Client: The target is a bacterial rhodanese domain-containing protein: MAVRTISRDELKGRLDRGEEVVLVETLGPGYFEDAHLPGAINIPHTEVEELAPGLLPDKAAPIVVYCSNRACQNSPQAAKRLASLGYENVYDYEEGKQDWIEAGLPTESGLAA

The starting design is a 78-residue minibinder: QSGSVSLEELAEVLRKYKAYRPLRLRRRMMRRNGGRLSVEGFRGFFKYMKRTYRDNPRLIRHLERLLRRAERRKRRQQ

Where do they meet?

Consultant: Every structure and binding effect here is a computer prediction, not a measurement. The site centers on a nonpolar stretch of the target, G54, L55 and P57, surrounded by acidic E20, E33, E47, E50, D58 and E108. The binder covers the center with M29 and N33 on helix 2, L37 on strand 2, and F45 and Y48 on helix 3. Its R21, R31, R32, K47, R51 and R54 form salt bridges with the acidic rim. Each round mutates the incumbent, the best design so far.

Client: What does R31Y/N33L do?

Consultant: It is predicted to diminish binding. On helix 2, binder R31 pairs with target E20, and N33 rests against target P57. Tyrosine removes the charge and leucine adds nonpolar bulk, but the variant cannot be placed reliably, and either mutation could be responsible.

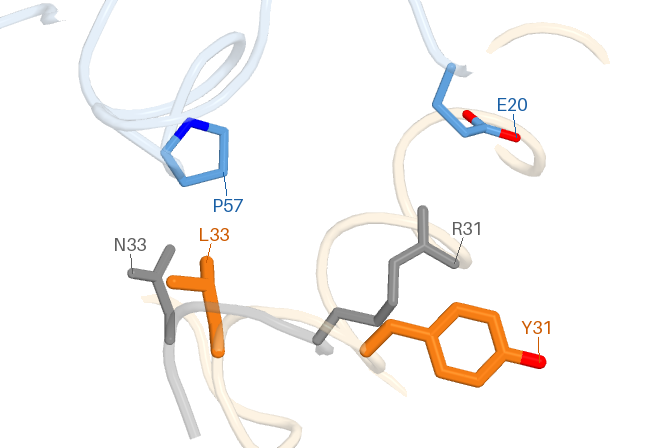
R31Y/N33L near target E20 and P57, with old side chains gray, new ones orange and target residues blue. These views use one predicted model apiece and draw its polar contacts as dashes; only those that persist from model to model count as bonds in the text.

Client: And L25I/L37S?

Consultant: Predicted affinity decreases sharply. Binder L25, on helix 2, grazes target L55, while binder L37 covers target G54. No dependable arrangement emerges for the variant. Serine may leave the nonpolar center uncovered, or isoleucine's branching may suit the helix poorly.

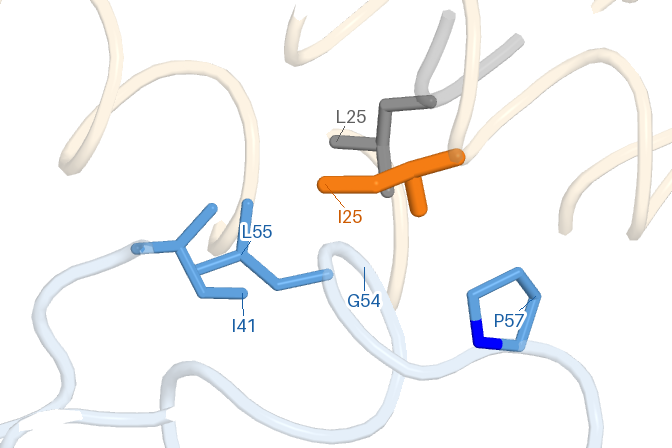
L25I beside target I41, G54, L55 and P57.

Client: What about R21F/N33F, both on helix 2?

Consultant: The calculation strongly disfavors it. Binder R21 pairs with target E108 and touches A113, while binder N33 meets target P57. The new geometry is uncertain, but phenylalanine cannot keep the salt bridge, and a ring may be too large at position 33.

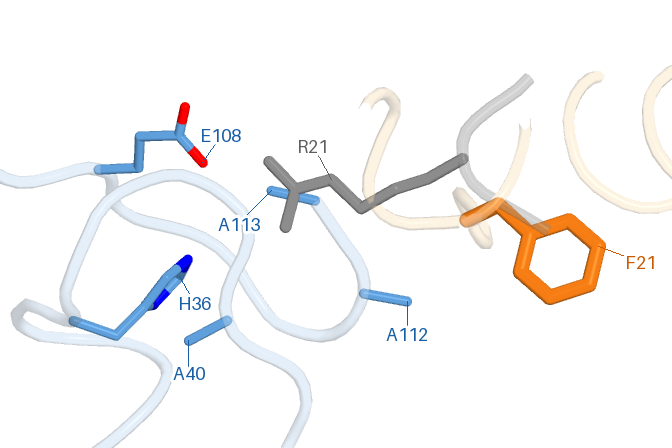
R21F among target H36, A40, E108, A112 and A113.

Client: How does K47R/R54Q fare?

Consultant: Predicted binding is greatly reduced. Binder K47, on helix 3, bridges to target E47 and E50 and lies against L51. Binder R54, in a loop, pairs with target E33 and touches L111. Glutamine gives up a charge and arginine reshapes one, though without a trustworthy complex the cause stays open.

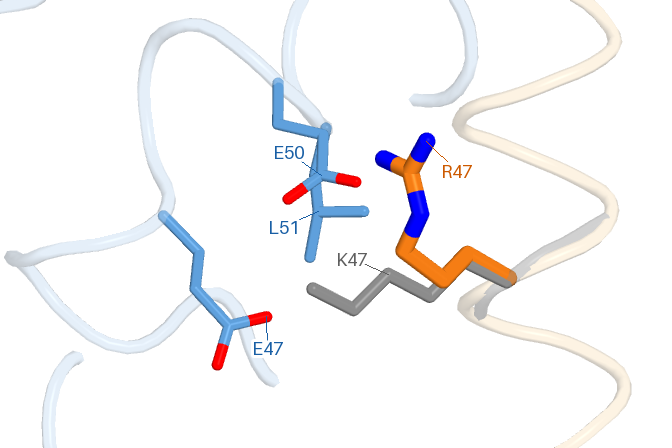
K47R laid onto the earlier design's pose, near target E47, E50 and L51.

Client: And K47T alone?

Consultant: It is predicted to be very damaging. The variant has no convincing placement. Threonine is short and neutral, so it presumably can neither reach target L51 nor complement E47 and E50 as lysine does. The starting design remains the incumbent.

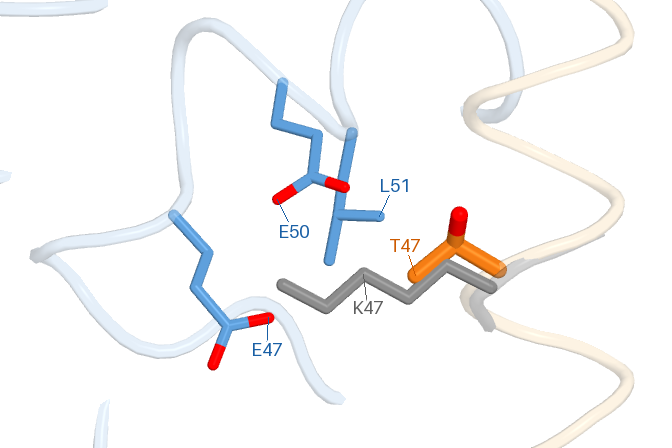
K47T beside target E47, E50 and L51.

Client: What happens with N33A?

Consultant: Predicted binding is improved, making this the incumbent. Alanine gives up asparagine's contact with target P57, but binder R28 and R32 now lie against that proline, and R32 hydrogen-bonds to its backbone. A smaller side chain may let helix 2 settle differently. That apparently outweighs losing binder M29's contact with P57 and the salt bridges to target D58 and E33.

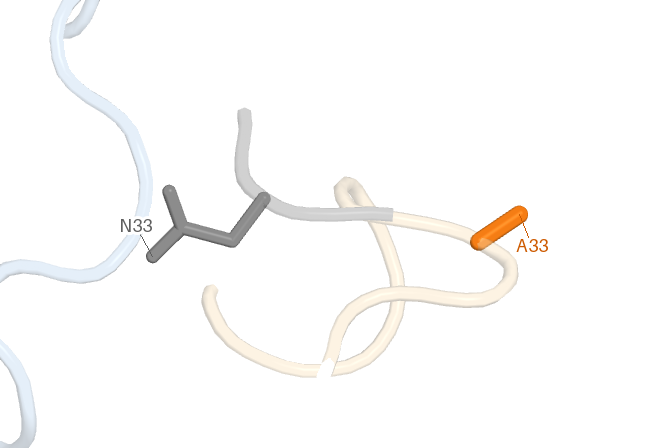
N33A, with the old binder laid onto the new pose and no target residue close enough to draw.

Client: What does L7G/K47R do on that background?

Consultant: It is predicted to diminish binding severely. Binder L7, on helix 1, only brushes target P57, and K47 pairs with target E50. The variant's contacts are unresolved. Glycine may loosen the helix, and K47R is suspect because it recurs in poor variants, but neither is isolated.

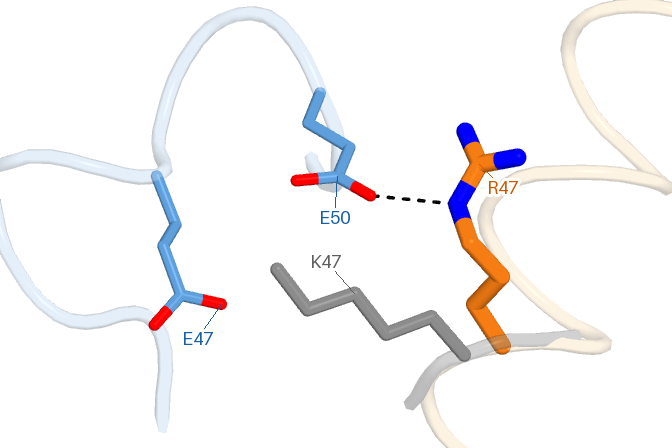
K47R near target E47 and E50.

Client: And R21L?

Consultant: Predicted affinity decreases steeply. In the incumbent, R21 touches target G39 and A113, hydrogen-bonds to the A40 backbone and pairs with E108. Leucine can supply neither polar interaction, which plausibly explains why the variant finds no clear binding mode.

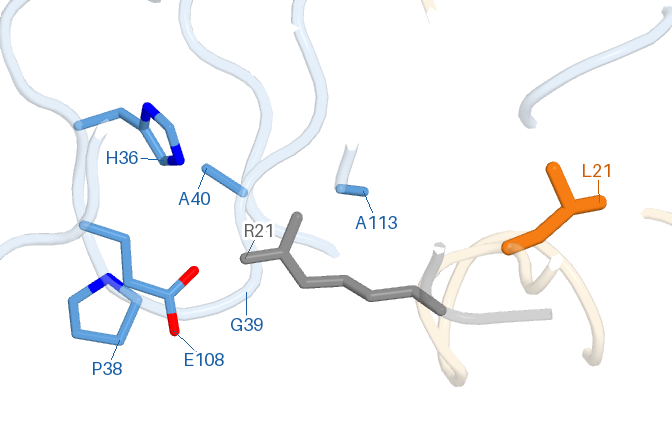
R21L laid onto the earlier design's pose, near target G39, A40, E108 and A113.

Client: How about R27Q/R32K, on helix 2?

Consultant: That pair is disfavored by the calculation. Glutamine drops binder R27's salt bridge to target E20. Lysine still touches target D58 but loses arginine's packing and hydrogen bond at P57, which binder R28 also leaves. A salt bridge to target E33 returns, apparently without compensating. Keeping a charge need not keep the contacts.

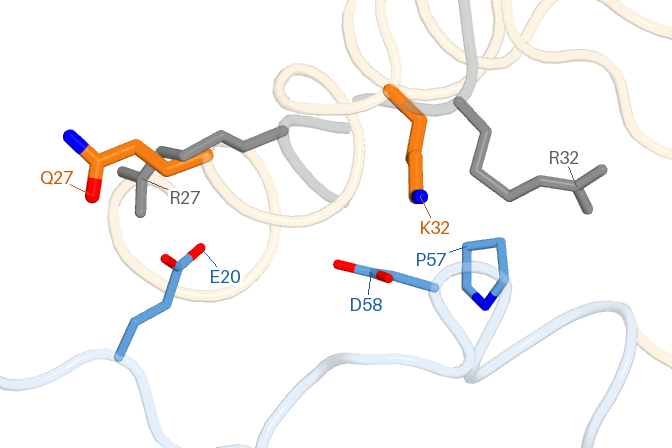
R27Q/R32K with target E20, P57 and D58.

Client: What does T52V do on helix 3?

Consultant: Predicted binding is reduced. Threonine touches target A112, and valine adds L111. Elsewhere, however, binder R21 loses its hydrogen bond to target A40, and binder R28 leaves target V22 and P57. A local nonpolar gain seems to come at helix 2's expense.

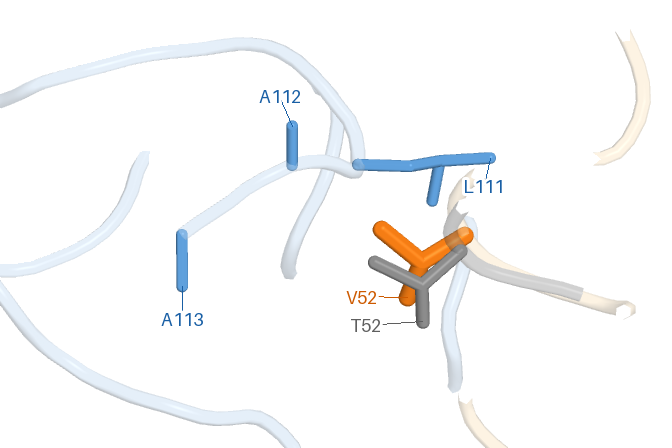
T52V beside target L111, A112 and A113.

Client: And R26Q?

Consultant: It is predicted to be damaging. Neither side chain at this helix 2 position holds a steady target contact, so the effect looks indirect. Binder R28 and R32 release target P57, including the backbone hydrogen bond. Regained contacts, such as R32's salt bridge to target D58, seem not to make up for it.

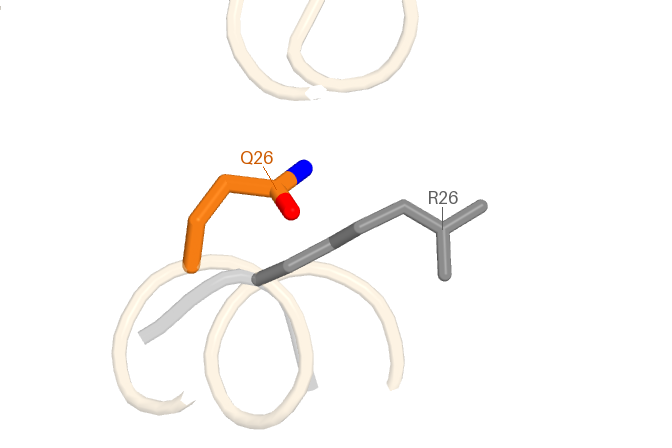
R26Q, with no target residue near enough to be shown.

Client: What comes of R21N/R28W?

Consultant: Predicted affinity decreases greatly. Asparagine lacks the reach and charge that binder R21 brings to target E108, and tryptophan may crowd the spot where binder R28 meets target V22 and P57. The modelled complex is too uncertain to confirm either idea.

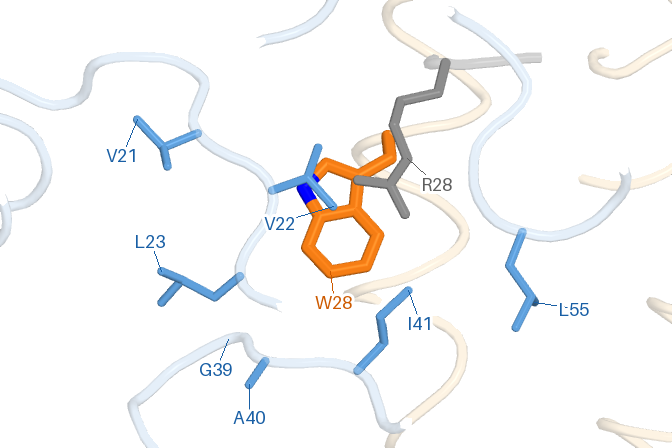
R28W among target residues including V22, I41 and L55.

Client: And F45I?

Consultant: It is strongly disfavored by the calculation. Binder F45 lays its ring from helix 3 over target G54 and L55. Glycine leaves the backbone exposed, a surface that probably suits a flat ring better than branched isoleucine. Where the variant would sit is unclear.

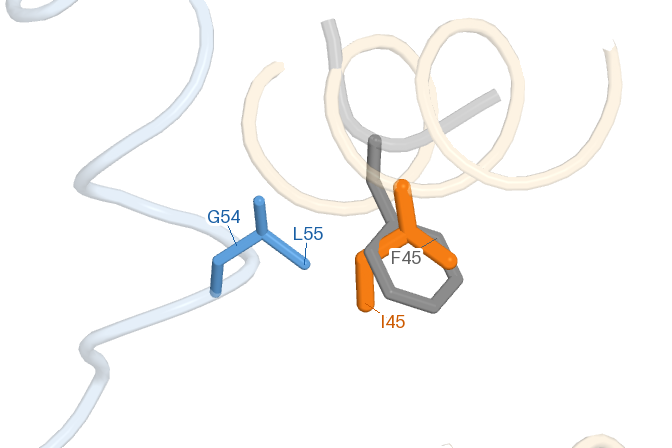
F45I beside target G54 and L55.

Client: How does Y20H/T52M compare?

Consultant: Predicted binding is essentially unchanged, so the incumbent stays. On helix 2, histidine skims target A113, where tyrosine has no lasting contact. Methionine trades threonine's contact with target A112 for F32, N42 and L111, while binder R28 leaves target P57. The longer side chain seems to fit, without net benefit in this pair.

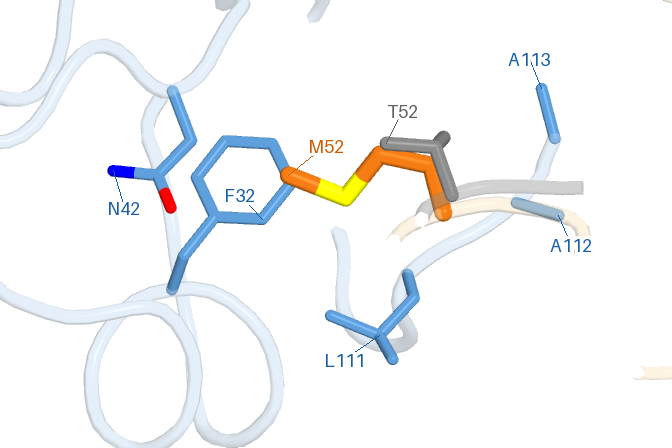
T52M with target F32, N42, L111, A112 and A113.

Client: What about R27Y/R54P?

Consultant: It is predicted to be tolerated, with no real gain, and is not carried forward. Tyrosine replaces the salt bridge to target E20 with a hydrogen bond to the G54 backbone and contact with P57. Proline sits closer against target L111 than arginine does. The binder shifts, engaging its L23 and M30 but losing contacts from R21, L25 and R28, so the changes may cancel.

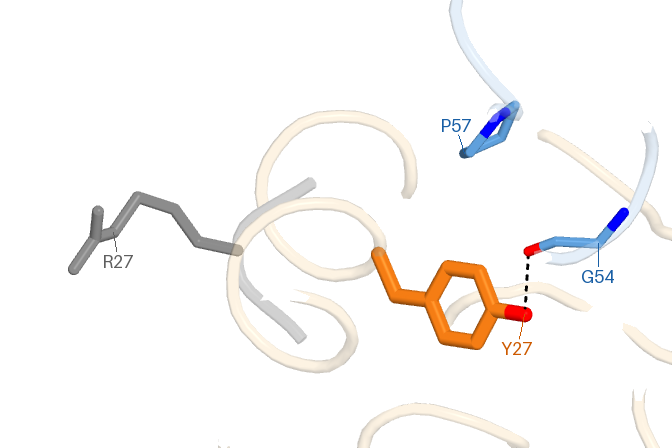
R27Y near target G54 and P57, with the old binder laid onto the new pose.

Client: And S6T/M29Q?

Consultant: This is predicted to boost binding greatly, and it becomes the incumbent. Position 6, on strand 1, has no steady target contact either way. On helix 2, methionine only grazes target G54 and P57, whereas glutamine lies against P57 and D58 and hydrogen-bonds to the D58 backbone. The binder shifts, bringing its M30 and A33 onto target P57 and its R28 to target E20, while R21 loses its backbone hydrogen bond. The new amide is the likelier cause, though this round does not separate the mutations.

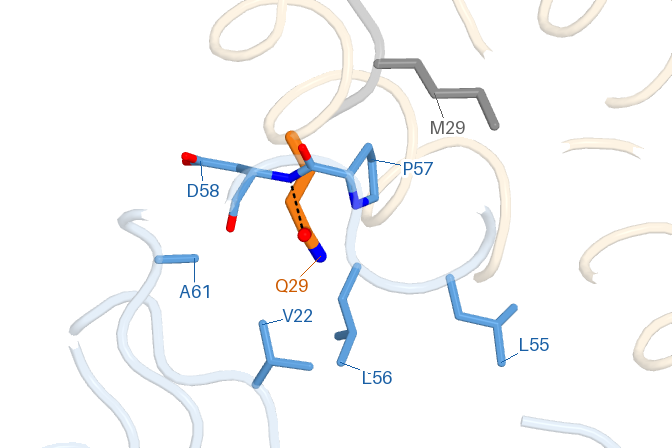
M29Q near target L56, P57 and D58, with the old binder laid onto the new pose.

Client: What does Q29N do?

Consultant: Predicted binding is sharply reduced. Asparagine carries the same amide on a chain one carbon shorter. It still touches target P57 but loses both packing and hydrogen bonding at D58. This suggests that glutamine matters because it reaches that backbone.

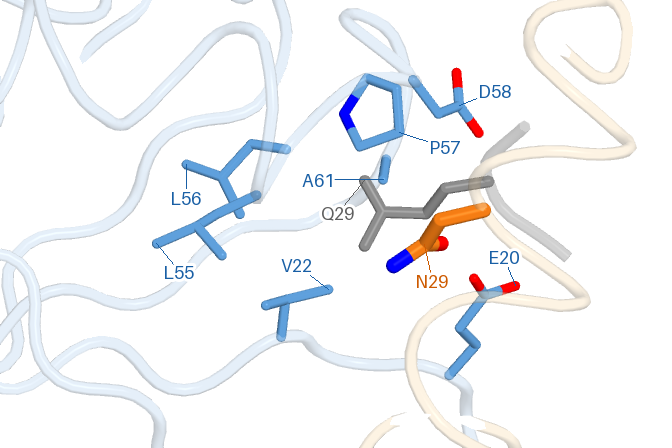
Q29N among target residues including L56, P57 and D58.

Client: And Q1S, at the binder's N-terminus?

Consultant: Predicted affinity increases, and the mutation is kept. Neither residue steadily touches the target. Binder Y48 gains contact with target L51, but the contacts do not really explain the result.

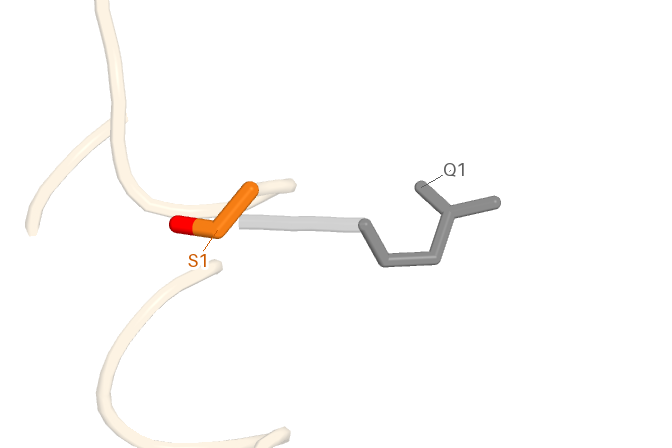
Q1S, with no target residue within drawing range.

Client: How does R26Q/G41A fare?

Consultant: It is predicted to be advantageous and becomes the incumbent. Binder R26 only skims the target here, whereas glutamine hydrogen-bonds to the target G54 backbone. On helix 3, alanine's methyl turns glycine's glancing contact with target P53 into packing. Binder L25 also settles against target V22 and I41, though binder M30 and Y48 lose contacts. Since R26Q alone is disfavored on an earlier incumbent, the difference could come from G41A or from the intervening mutations and shifted pose.

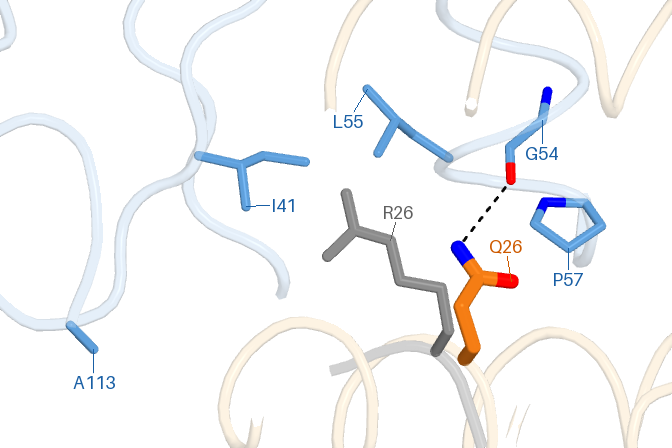
R26Q with target I41, G54, L55, P57 and A113.

Client: Which design is best overall?

Consultant: The one carrying Q1S/S6T/R26Q/M29Q/N33A/G41A. Its predicted binding is greatly improved over the start, and its interface is modelled with confidence: SSGSVTLEELAEVLRKYKAYRPLRLQRRQMRRAGGRLSVEAFRGFFKYMKRTYRDNPRLIRHLERLLRRAERRKRRQQ

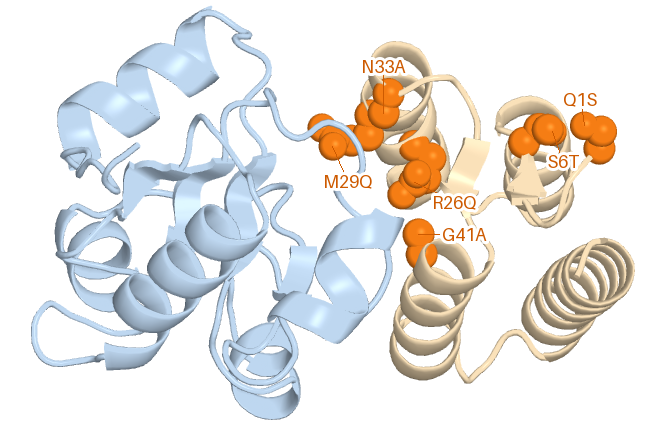
The whole final complex, with the target pale blue, the binder pale orange and side chains that differ from the start as orange spheres.

Client: So what does this target want from a binder?

Consultant: The predictions favor close coverage of the target from P53 to D58. Binder F45 supplies an aromatic ring over target G54 and L55, with binder L37 and Y48 alongside and L25 against target V22 and I41. Small alanines suit binder positions 33 and 41. Glutamines at 29 and 26 reach the target's backbone, with firmer evidence for 29, since 26 and 41 improve the design only as a tested pair.

Around that center, the predictions favor long, positive side chains facing the acidic rim: binder R21 at target E108, binder K47 at target E47 and E50, binder R51 at target E47, and binder R32 at target E20.

They argue against removing the charge at binder 21 or 47, swapping the ring at 45 for isoleucine, or shortening Q29. Bulk at 33, serine at 37 and arginine at 47 also look risky, though these appear only in paired mutations. Extra nonpolar contact at 52 shows no predicted benefit, so reach and fit seem to count for more than simply adding hydrophobic surface.